The target is a DUF458 domain-containing protein from an unclassified tailed phage (Caudoviricetes), and the sequence used may be just one domain of it.

Target sequence: MLRTAVLEEVRAYLGTVSEESRVYIGCDSSRHKDRDGNWMANYTTAIVVHNIDENGLGHGCRVFCDTHKLQDYDQRHDRPAMRMMQEAYHAVEAYQQLEDELIMREVEVHLDVNADPKHGSNCAMSMTMGYVRGVTGRDVMIKPDAFAASYAADHAVRGKFRVLQ

Starting nanobody, numbered sequentially along its chain: DVQLVESGGGLVQPGGSLRLSCAASGDISSFNFTGWYRQAPGKQRELVATIFSNGYTAYADSVKGRFTISRDNAKNTVYLQMNSLRPEDTAVYYCNAVRTGPDGLFASYWGQGTLVTVSS

Co-folded model of the target and the binder:
């Protein structure tokens, strides 16, 4: 779930741009060890708004990010499938928090889903894509074309905004 | 902290049915999603089925049409109805649940597992 401050910023910005503007929602995760050697997973949701005016002219992109951490990450479990489920959940939850603002706009959902054949990732990938499409009714993009998920991976802890054409 | 306890495993013949239960010590309506995983000997743990807080359900292709996940919030229990069981369904089945805390951190909870054996 997007934190209230991030959600309010996104809603305020969407109120300043035309309904021709396009929105891309992505989620990605990363693993690292903390100072004590415990595995941590970060889940970053990115909202990318491509500002398009009522004449169809683009005015760049604005990126909003929010990150959630998971501490109880057990190495004995199937981490790729669990991470895919959590990424899909975060993307859908963010969509649902913004659904009133998005109803008249084109929206695309991007998942940072890596096809890893040895983990049964095709199964988890099919489940997550089906979940996103089934709940949101929107187009779903996976790697390598899922740029909103790549922005989440690149900007997870910084919260920086970028302008894209 | 939440504890998850699986039950309902056992020995069953091919084509038979079992119903697994995952009882939570806390309010399962507070979980963002709950799911079932399984692990056969010498294999990696794999996702079987998930139920999300909004009621949406998802299944692995290998079990679709045979298994049904459901939730009873009043009993704090998630179920896996397994029909048309096959020898390749033999595994330890684990319940998993994920909840977002007030600080925005996720907490992941696992049960200790229940063994399902499908054998003639």
């Amino acid at each position: 779930m997007l934190r209230t401050a991030v959600l309010e910023e996104v809603r305020a910005y969407l109120g300043t741009v035309s309904e021709e503007s396009r929105v891309y929602i992505g989620c990605d995760s990363s693993r690292h060890k903390d100072r004590d050697g415990n595995w941590m997973a970060n889940y970053t949701t990115a909202i990318v708004v491509h500002n398009i005016d009522e004449n169809g002219l683009g005015h760049g992109c604005r990126v909003f990010c929010d990150t959630h951490k998971l501490q109880d990450y057990d190495q004995r479990h199937d981490r790729p499938a669990m991470r895919m489920m959590q990424e899909a959940y975060h993307a859908v939850e963010a969509y649902q928090q913004l659904e009133d603002e998005l109803i008249m706009r084109e929206v695309e959902v991007h998942l940072d889903v890596n096809a890893d054949p040895k983990h049964g990732s095709n199964c988890a990938m099919s489940m997550t894509m089906g979940y996103v499409r089934g709940v949101t009714g929107r187009d779903v993009m996976i790697k390598p074309d899922a740029f909103a998920a790549s922005y989440a991976a690149d900007h997870a802890v910084r919260g920086k905004f970028r302008v894209l054409q | 902290d939440v504890q998850l306890v699986e039950s309902g495993g056992g020995l069953v013949q091919p084509g038979g049915s079992l119903r697994l239960s995952c009882a939570a010590s806390g309010d399962i309506s507070s979980f963002n999603f709950t799911g079932w995983y399984r692990q056969a000997p010498g294999k990696q743990r794999e996702l079987v089925a998930t139920i999300f807080s909004n009621g949406y359900t998802a299944y692995a292709d290998s079990v679709k049409g045979r298994f049904t996940i459901s939730r009873d919030n009043a009993k704090n229990t998630v179920y896996l109805q397994m029909n048309s069981l096959r020898p390749e369904d033999t595994a330890v089945y684990y319940c998993n649940a994920v909840r977002t805390g007030p600080d925005g951190l996720f907490a992941s909870y696992w049960g200790q597992g229940t063994l399902v054996t499908v054998s003639s």

The site combined a largely hydrophobic helical face (Met85, Tyr89, Met127, Tyr131) with a neighbouring strand (His68 to Leu70). The nanobody's CDR1 and CDR2 covered the helices, and its CDR3 lay along the strand. All structures and binding effects described here were computed, and none was measured in an experiment.

## Round 1: F33G and F52R

With F33G and F52R, the nanobody was predicted to bind far worse. Binder Phe33 in CDR1 and Phe52 in CDR2 had both rested on target Met85 and Tyr89, and the variant could not be placed reliably. Removing one ring and putting a charge in place of the other probably spoiled this hydrophobic contact, though their shares cannot be separated.

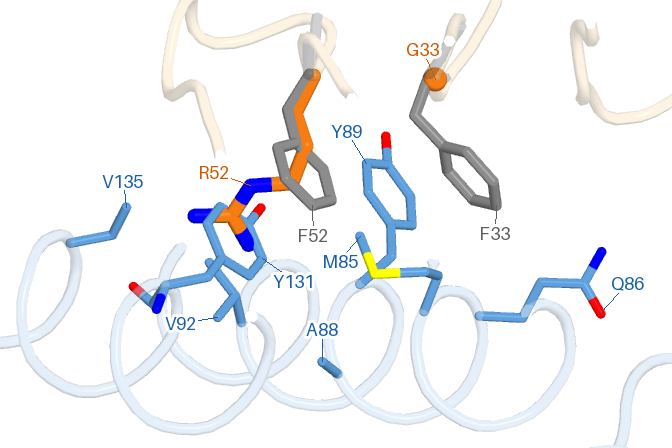
F33G and F52R laid onto the earlier pose near target Met85, Tyr89 and Tyr131, with old side chains gray, new ones orange and target residues blue. Dashes in these pictures mark polar contacts in a single prediction; a bond that most other predictions lack is treated as absent in the text.

## Round 2: F52M

F52M came out far behind in the prediction. Binder Phe52 had sat against target Met85, Tyr89 and Tyr131, whereas the methionine variant had no dependable pose. Methionine is also hydrophobic, so the ring's shape seemed to matter.

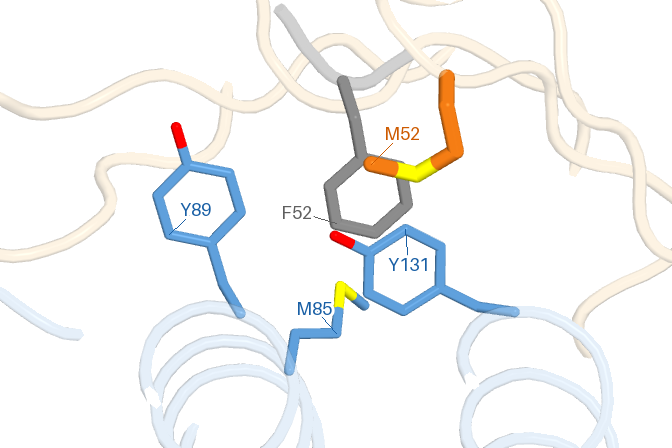
F52M beside target Met85, Tyr89 and Tyr131.

## Round 3: N32W and A107M

The modelled interaction got weaker with N32W and A107M. Binder Asn32 in CDR1 had hydrogen-bonded to target Tyr89, while Ala107 in CDR3 only grazed target Leu70. The variant's placement was uncertain, and either larger side chain may have crowded the interface.

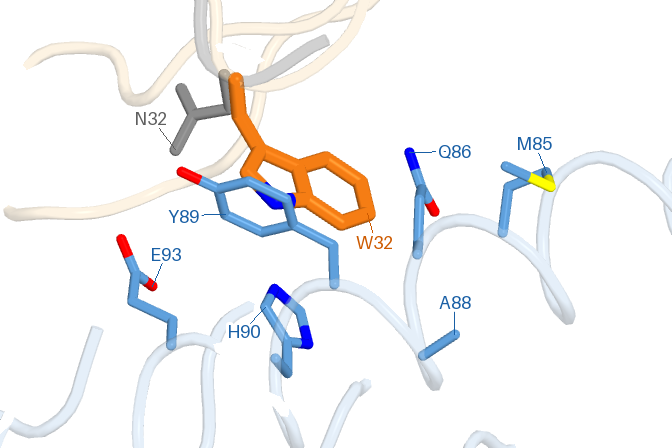
N32W laid onto the earlier pose near target Gln86, Tyr89 and His90.

## Round 4: F52Y and F106W

F52Y with F106W was predicted to bind much worse. Binder Phe106 in CDR3 had nestled against target His68, Leu70 and His90, with Phe52 over on the helices. No trustworthy pose emerged, suggesting that at least one position could not accept a bigger, more polar ring.

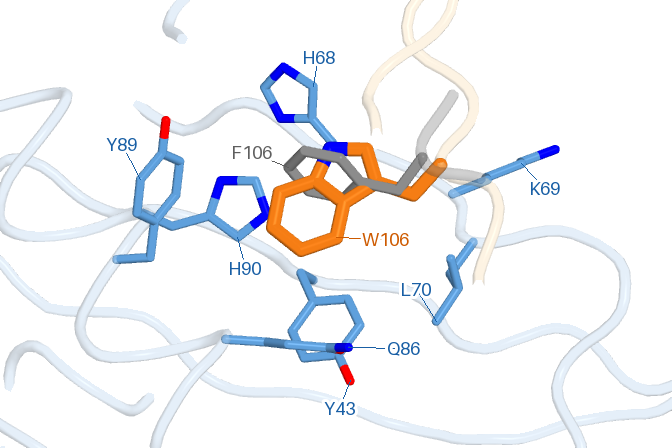
F106W among target Tyr43, His68, Leu70 and His90.

## Round 5: F52N

F52N made the modelled interaction far weaker. The binder ring's contacts with target Met85, Tyr89 and Tyr131 gave way to an unreliable pose. A small polar amide was presumably poor cover for that hydrophobic patch.

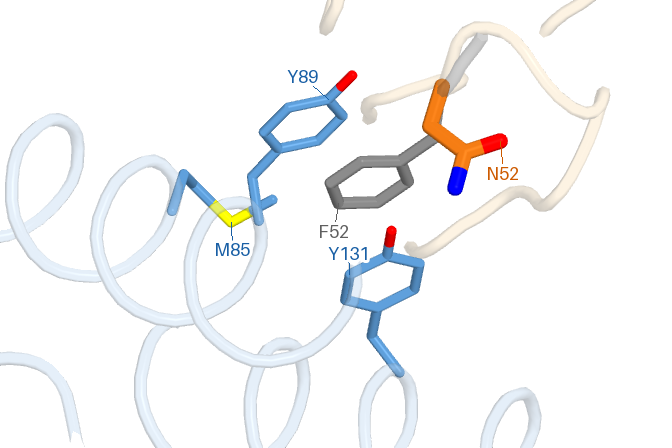
F52N laid onto the earlier pose near target Met85, Tyr89 and Tyr131.

## Round 6: T50D and A58L

T50D and A58L together fell far behind in the prediction. In CDR2, binder Thr50 had touched target Met85 and Ala58 had touched target Met127, but the variant found no convincing placement. A buried charge at 50 or excess bulk at 58 could each account for this.

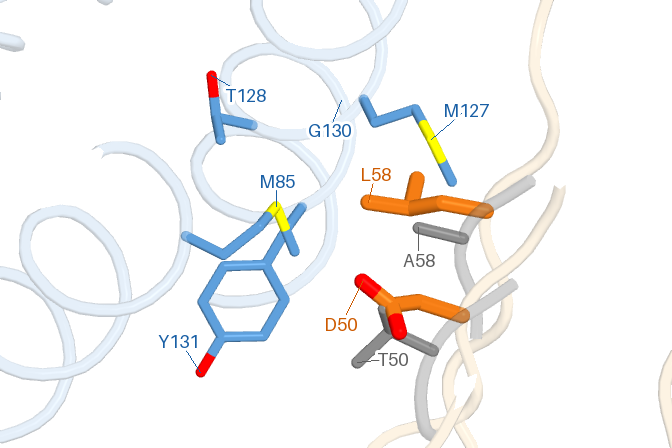
T50D and A58L near target Met85, Met127 and Tyr131.

## Round 7: A107G

A107G was predicted to bind far better and became the best design so far. Binder residue 107 only brushed target Leu70 both before and after, so its contacts did not explain the gain. Glycine may have let CDR3 adopt a backbone shape better suited to the strand.

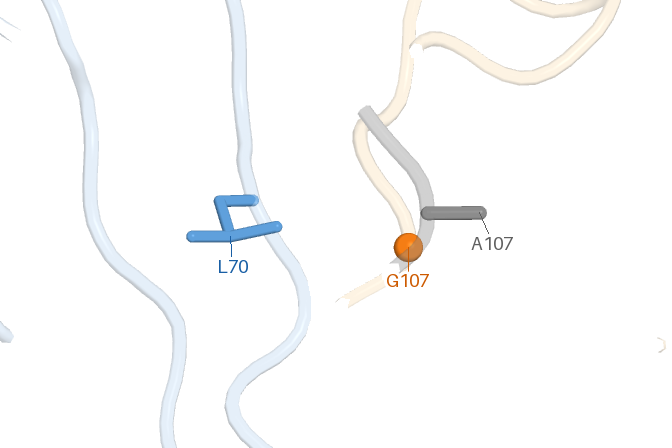
A107G next to target Leu70.

## Round 8: N32D

N32D came out far behind the A107G design in the prediction. Binder Asn32 had leaned on target Tyr89. In a shifted pose, Asp32 instead formed a salt bridge with target Arg79 and hydrogen bonds to the backbone of Ala81 and Met82, while binder Val98 lost its contact with Met82. The new polar bonds apparently did not repay the loss of the earlier arrangement.

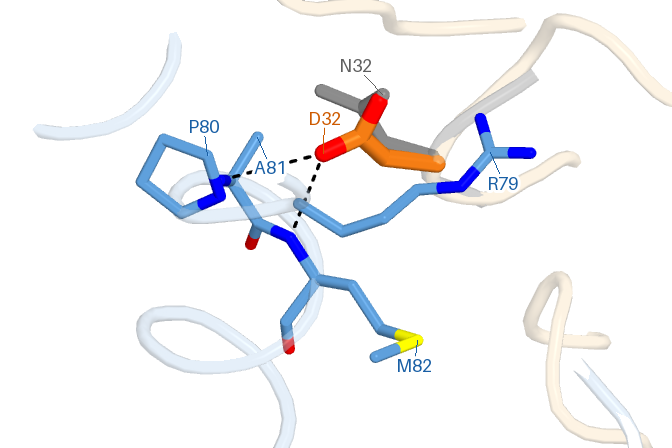
N32D near target Arg79, Ala81 and Met82, with the old binder laid onto the new pose.

## Round 9: N54Q and L105I

The modelled interaction got stronger with N54Q and L105I, and both were carried forward. Binder Asn54 in CDR2 had scarcely reached target Tyr131 and Val135. The longer Gln54 lay against both and hydrogen-bonded to target Gln96 and Tyr131. In CDR3, Leu105 had contacted target Lys69, whereas Ile105 only skimmed Leu70. Elsewhere, binder Trp110 gained a hydrogen bond to target Asp74, and Phe106 left target Tyr43. Glutamine's reach is a plausible explanation, but neither mutation was tested alone.

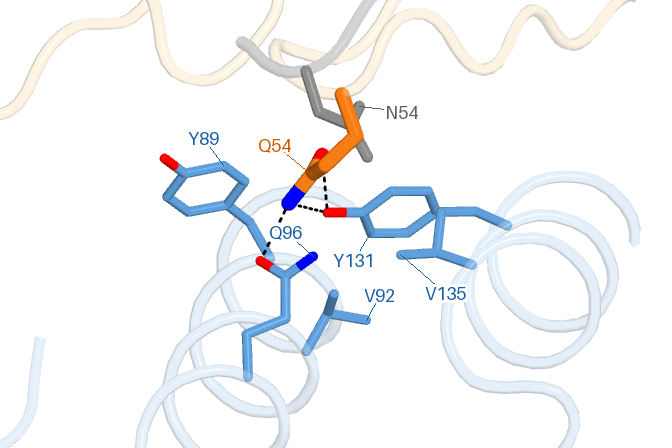
N54Q near target Gln96, Tyr131 and Val135.

## Round 10: V98T

V98T came out ahead in the prediction and joined the best design so far. Binder Val98 in CDR3 had rested on target Met82, while the similarly sized threonine hydrogen-bonded to target Gln86. Binder Gly104 gained a backbone hydrogen bond with target Lys69, and Phe106 regained Tyr43. The hydroxyl may have helped seat the loop, outweighing binder Trp110's loss of target Asp74 and binder Arg45's approach to the like-charged target Arg79.

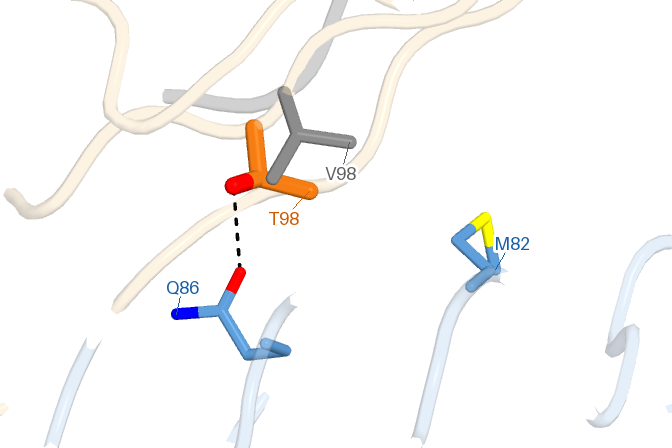
V98T between target Met82 and Gln86.

## Round 11: F106Y

F106Y was predicted to bind worse. Binder Phe106 had contacted target Tyr43, His68, Lys69, Leu70 and Gln86, with backbone hydrogen bonds to Lys69 and Gln71. Tyrosine kept only the Leu70 and Gln86 contacts, and binder Gly104 also lost its backbone bond. The added hydroxyl probably fitted poorly and loosened CDR3 from the strand.

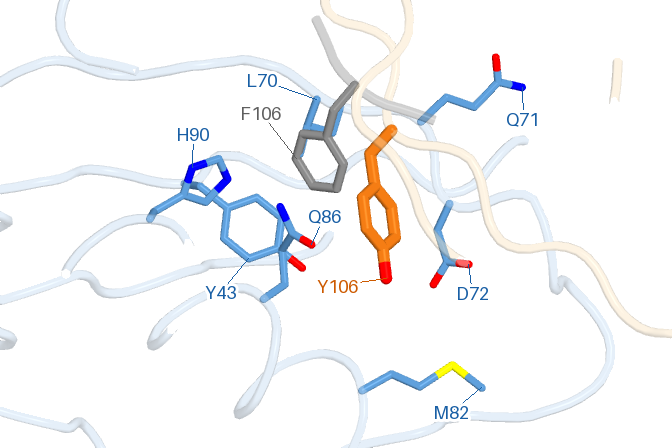
F106Y among target Tyr43, Leu70, Gln86 and His90.

## Round 12: S108G

With S108G, the modelled interaction got weaker. Binder Ser108 in CDR3 had lightly touched target Leu70 and Met82, and glycine was just as marginal against Leu70 and Tyr73. Binder Ser53 even gained a hydrogen bond to target Tyr89, so the contacts left the decline unexplained. A second consecutive glycine may have made the loop too flexible.

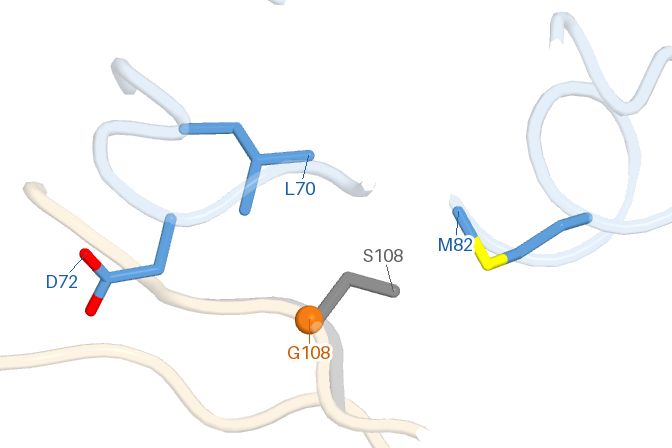
S108G near target Leu70, Asp72 and Met82.

## Round 13: Y56L and N96E

Y56L with N96E was predicted to bind far worse. Binder Tyr56 in CDR2 had lain against target Gly130 and Tyr131 and hydrogen-bonded to the Gly130 backbone. Leucine touched Tyr131 and Gly134 but could not make that bond. At the base of CDR3, Glu96 pressed on target Met82, which Asn96 had hardly reached, and binder Gly104 lost its bond to the strand. Either the missing hydroxyl or a charge against methionine could have been costly.

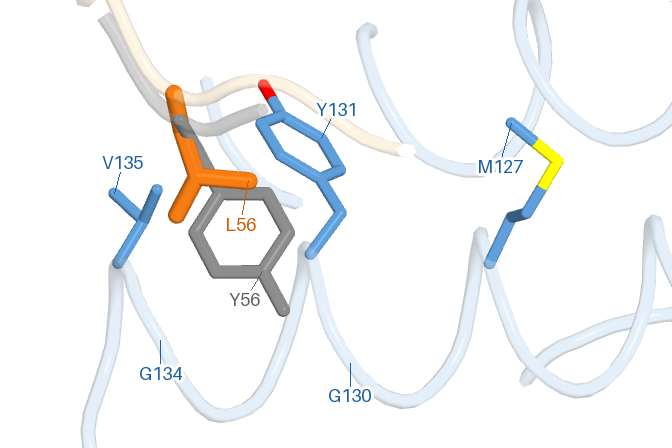
Y56L near target Gly130, Tyr131 and Gly134.

## Round 14: G104H

G104H came out about level in the prediction and was not kept. Histidine preserved binder Gly104's backbone bond with target Lys69, added contacts with Arg3 and His68, and hydrogen-bonded to Asp66 and the backbone of Met1 and Arg3. These bonds may have merely replaced ones to water.

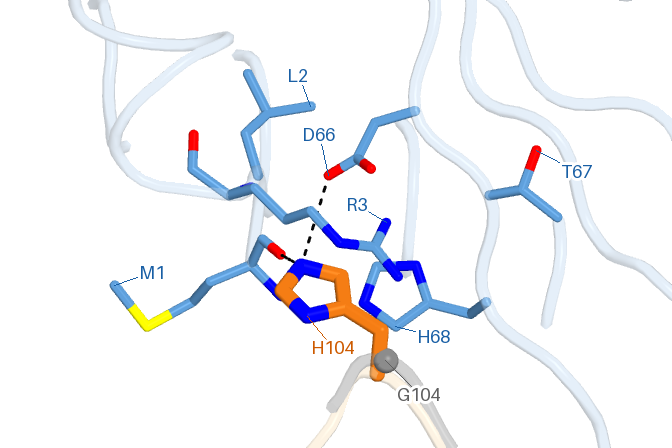
G104H near target Met1, Arg3, Asp66 and His68.

## Round 15: F52I and S108V

F52I and S108V left the modelled interaction much weaker. Binder Phe52 had covered target Met85 and Tyr131, Ser108 had been peripheral, and the variant's pose was unreliable. Losing the ring fits the earlier results at 52, although valine may have contributed.

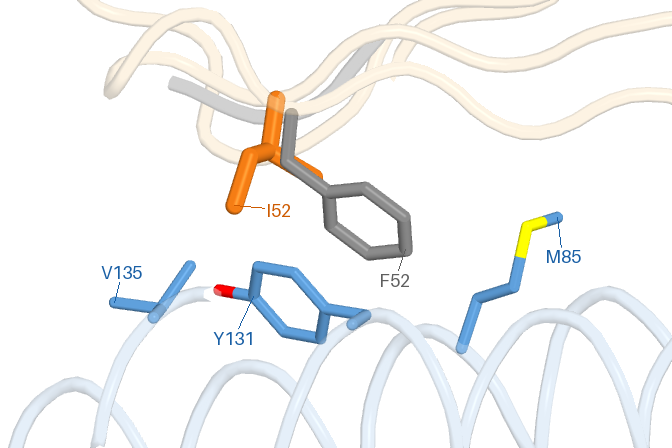
F52I laid onto the earlier pose near target Met85, Tyr131 and Val135.

## Round 16: G107S

G107S was predicted to bind far worse. Binder Gly107 had grazed target Leu70, and serine made no consistent contact. Binder Gly104 lost its backbone bond with target Lys69, and Ile105 lost its contact with target Gln71. As with alanine, even a small side chain here seemed to hinder the loop's fit.

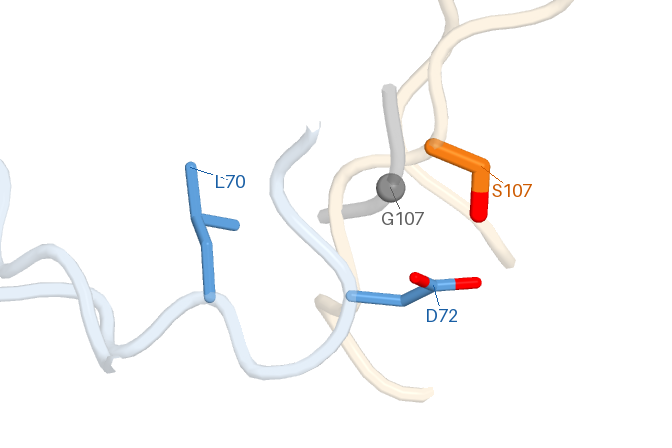
G107S near target Leu70 and Asp72.

## Round 17: N32S and F106L

N32S with F106L came out behind in the prediction. Binder Ser32 still touched target Tyr89, as asparagine had. Leu106 kept most of the ring's contacts but lost target His68 and the backbone bond to Gln71, while binder Thr98 lost its bond to target Gln86. Leucine may have underfilled the space, though the serine's effect was not isolated.

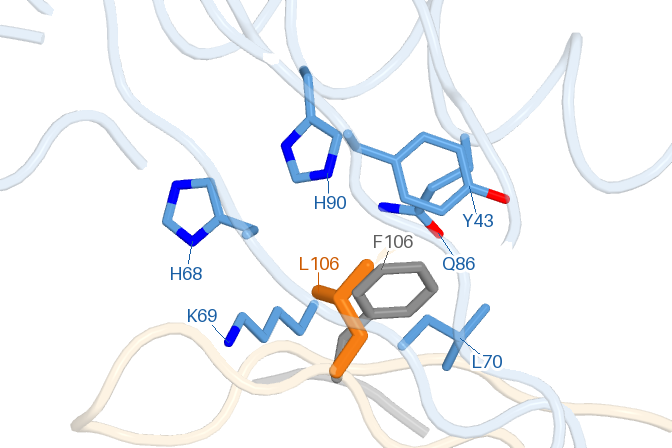
F106L among target Tyr43, His68, Leu70 and Gln86.

## The final design

The best design overall carried N54Q, V98T, L105I and A107G. It was predicted to bind far better than the start, with a confidently modelled interface.

Final sequence: DVQLVESGGGLVQPGGSLRLSCAASGDISSFNFTGWYRQAPGKQRELVATIFSQGYTAYADSVKGRFTISRDNAKNTVYLQMNSLRPEDTAVYYCNATRTGPDGIFGSYWGQGTLVTVSS

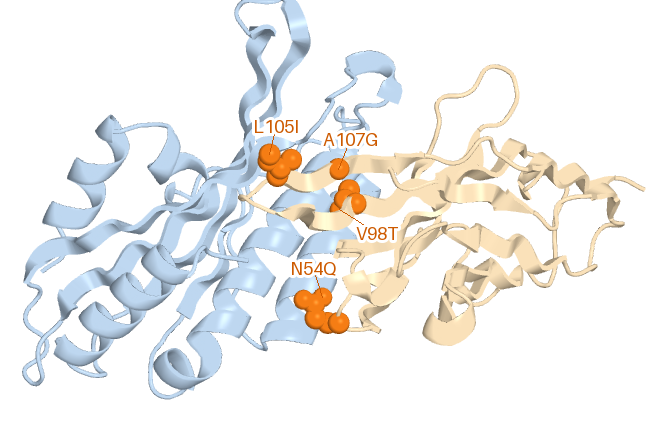
The final complex, with the target pale blue, the binder pale orange and side chains that differ from the start as orange spheres.

On the helical face, the predictions favored aromatic cover for target Met85, Tyr89 and Tyr131, above all from binder Phe52, for which every variant fared far worse. Binder Phe33, Tyr56 and the small Thr50 and Ala58 completed this patch, though they were changed only in pairs. Neutral polar side chains suited its edges, with binder Thr98 bonding to target Gln86 and, on less direct evidence, Gln54 reaching target Gln96 and Tyr131.

Along the strand, the predictions favored backbone pairing with target Lys69 and Gln71, phenylalanine at binder position 106 and glycine at 107. They argued against a side chain at 107, tyrosine at 106, glycine at 108 and aspartate at 32. Extra hydrogen bonds did not by themselves improve predicted binding, and tended to count for little when the pose shifted or CDR3 lost its hold on the strand.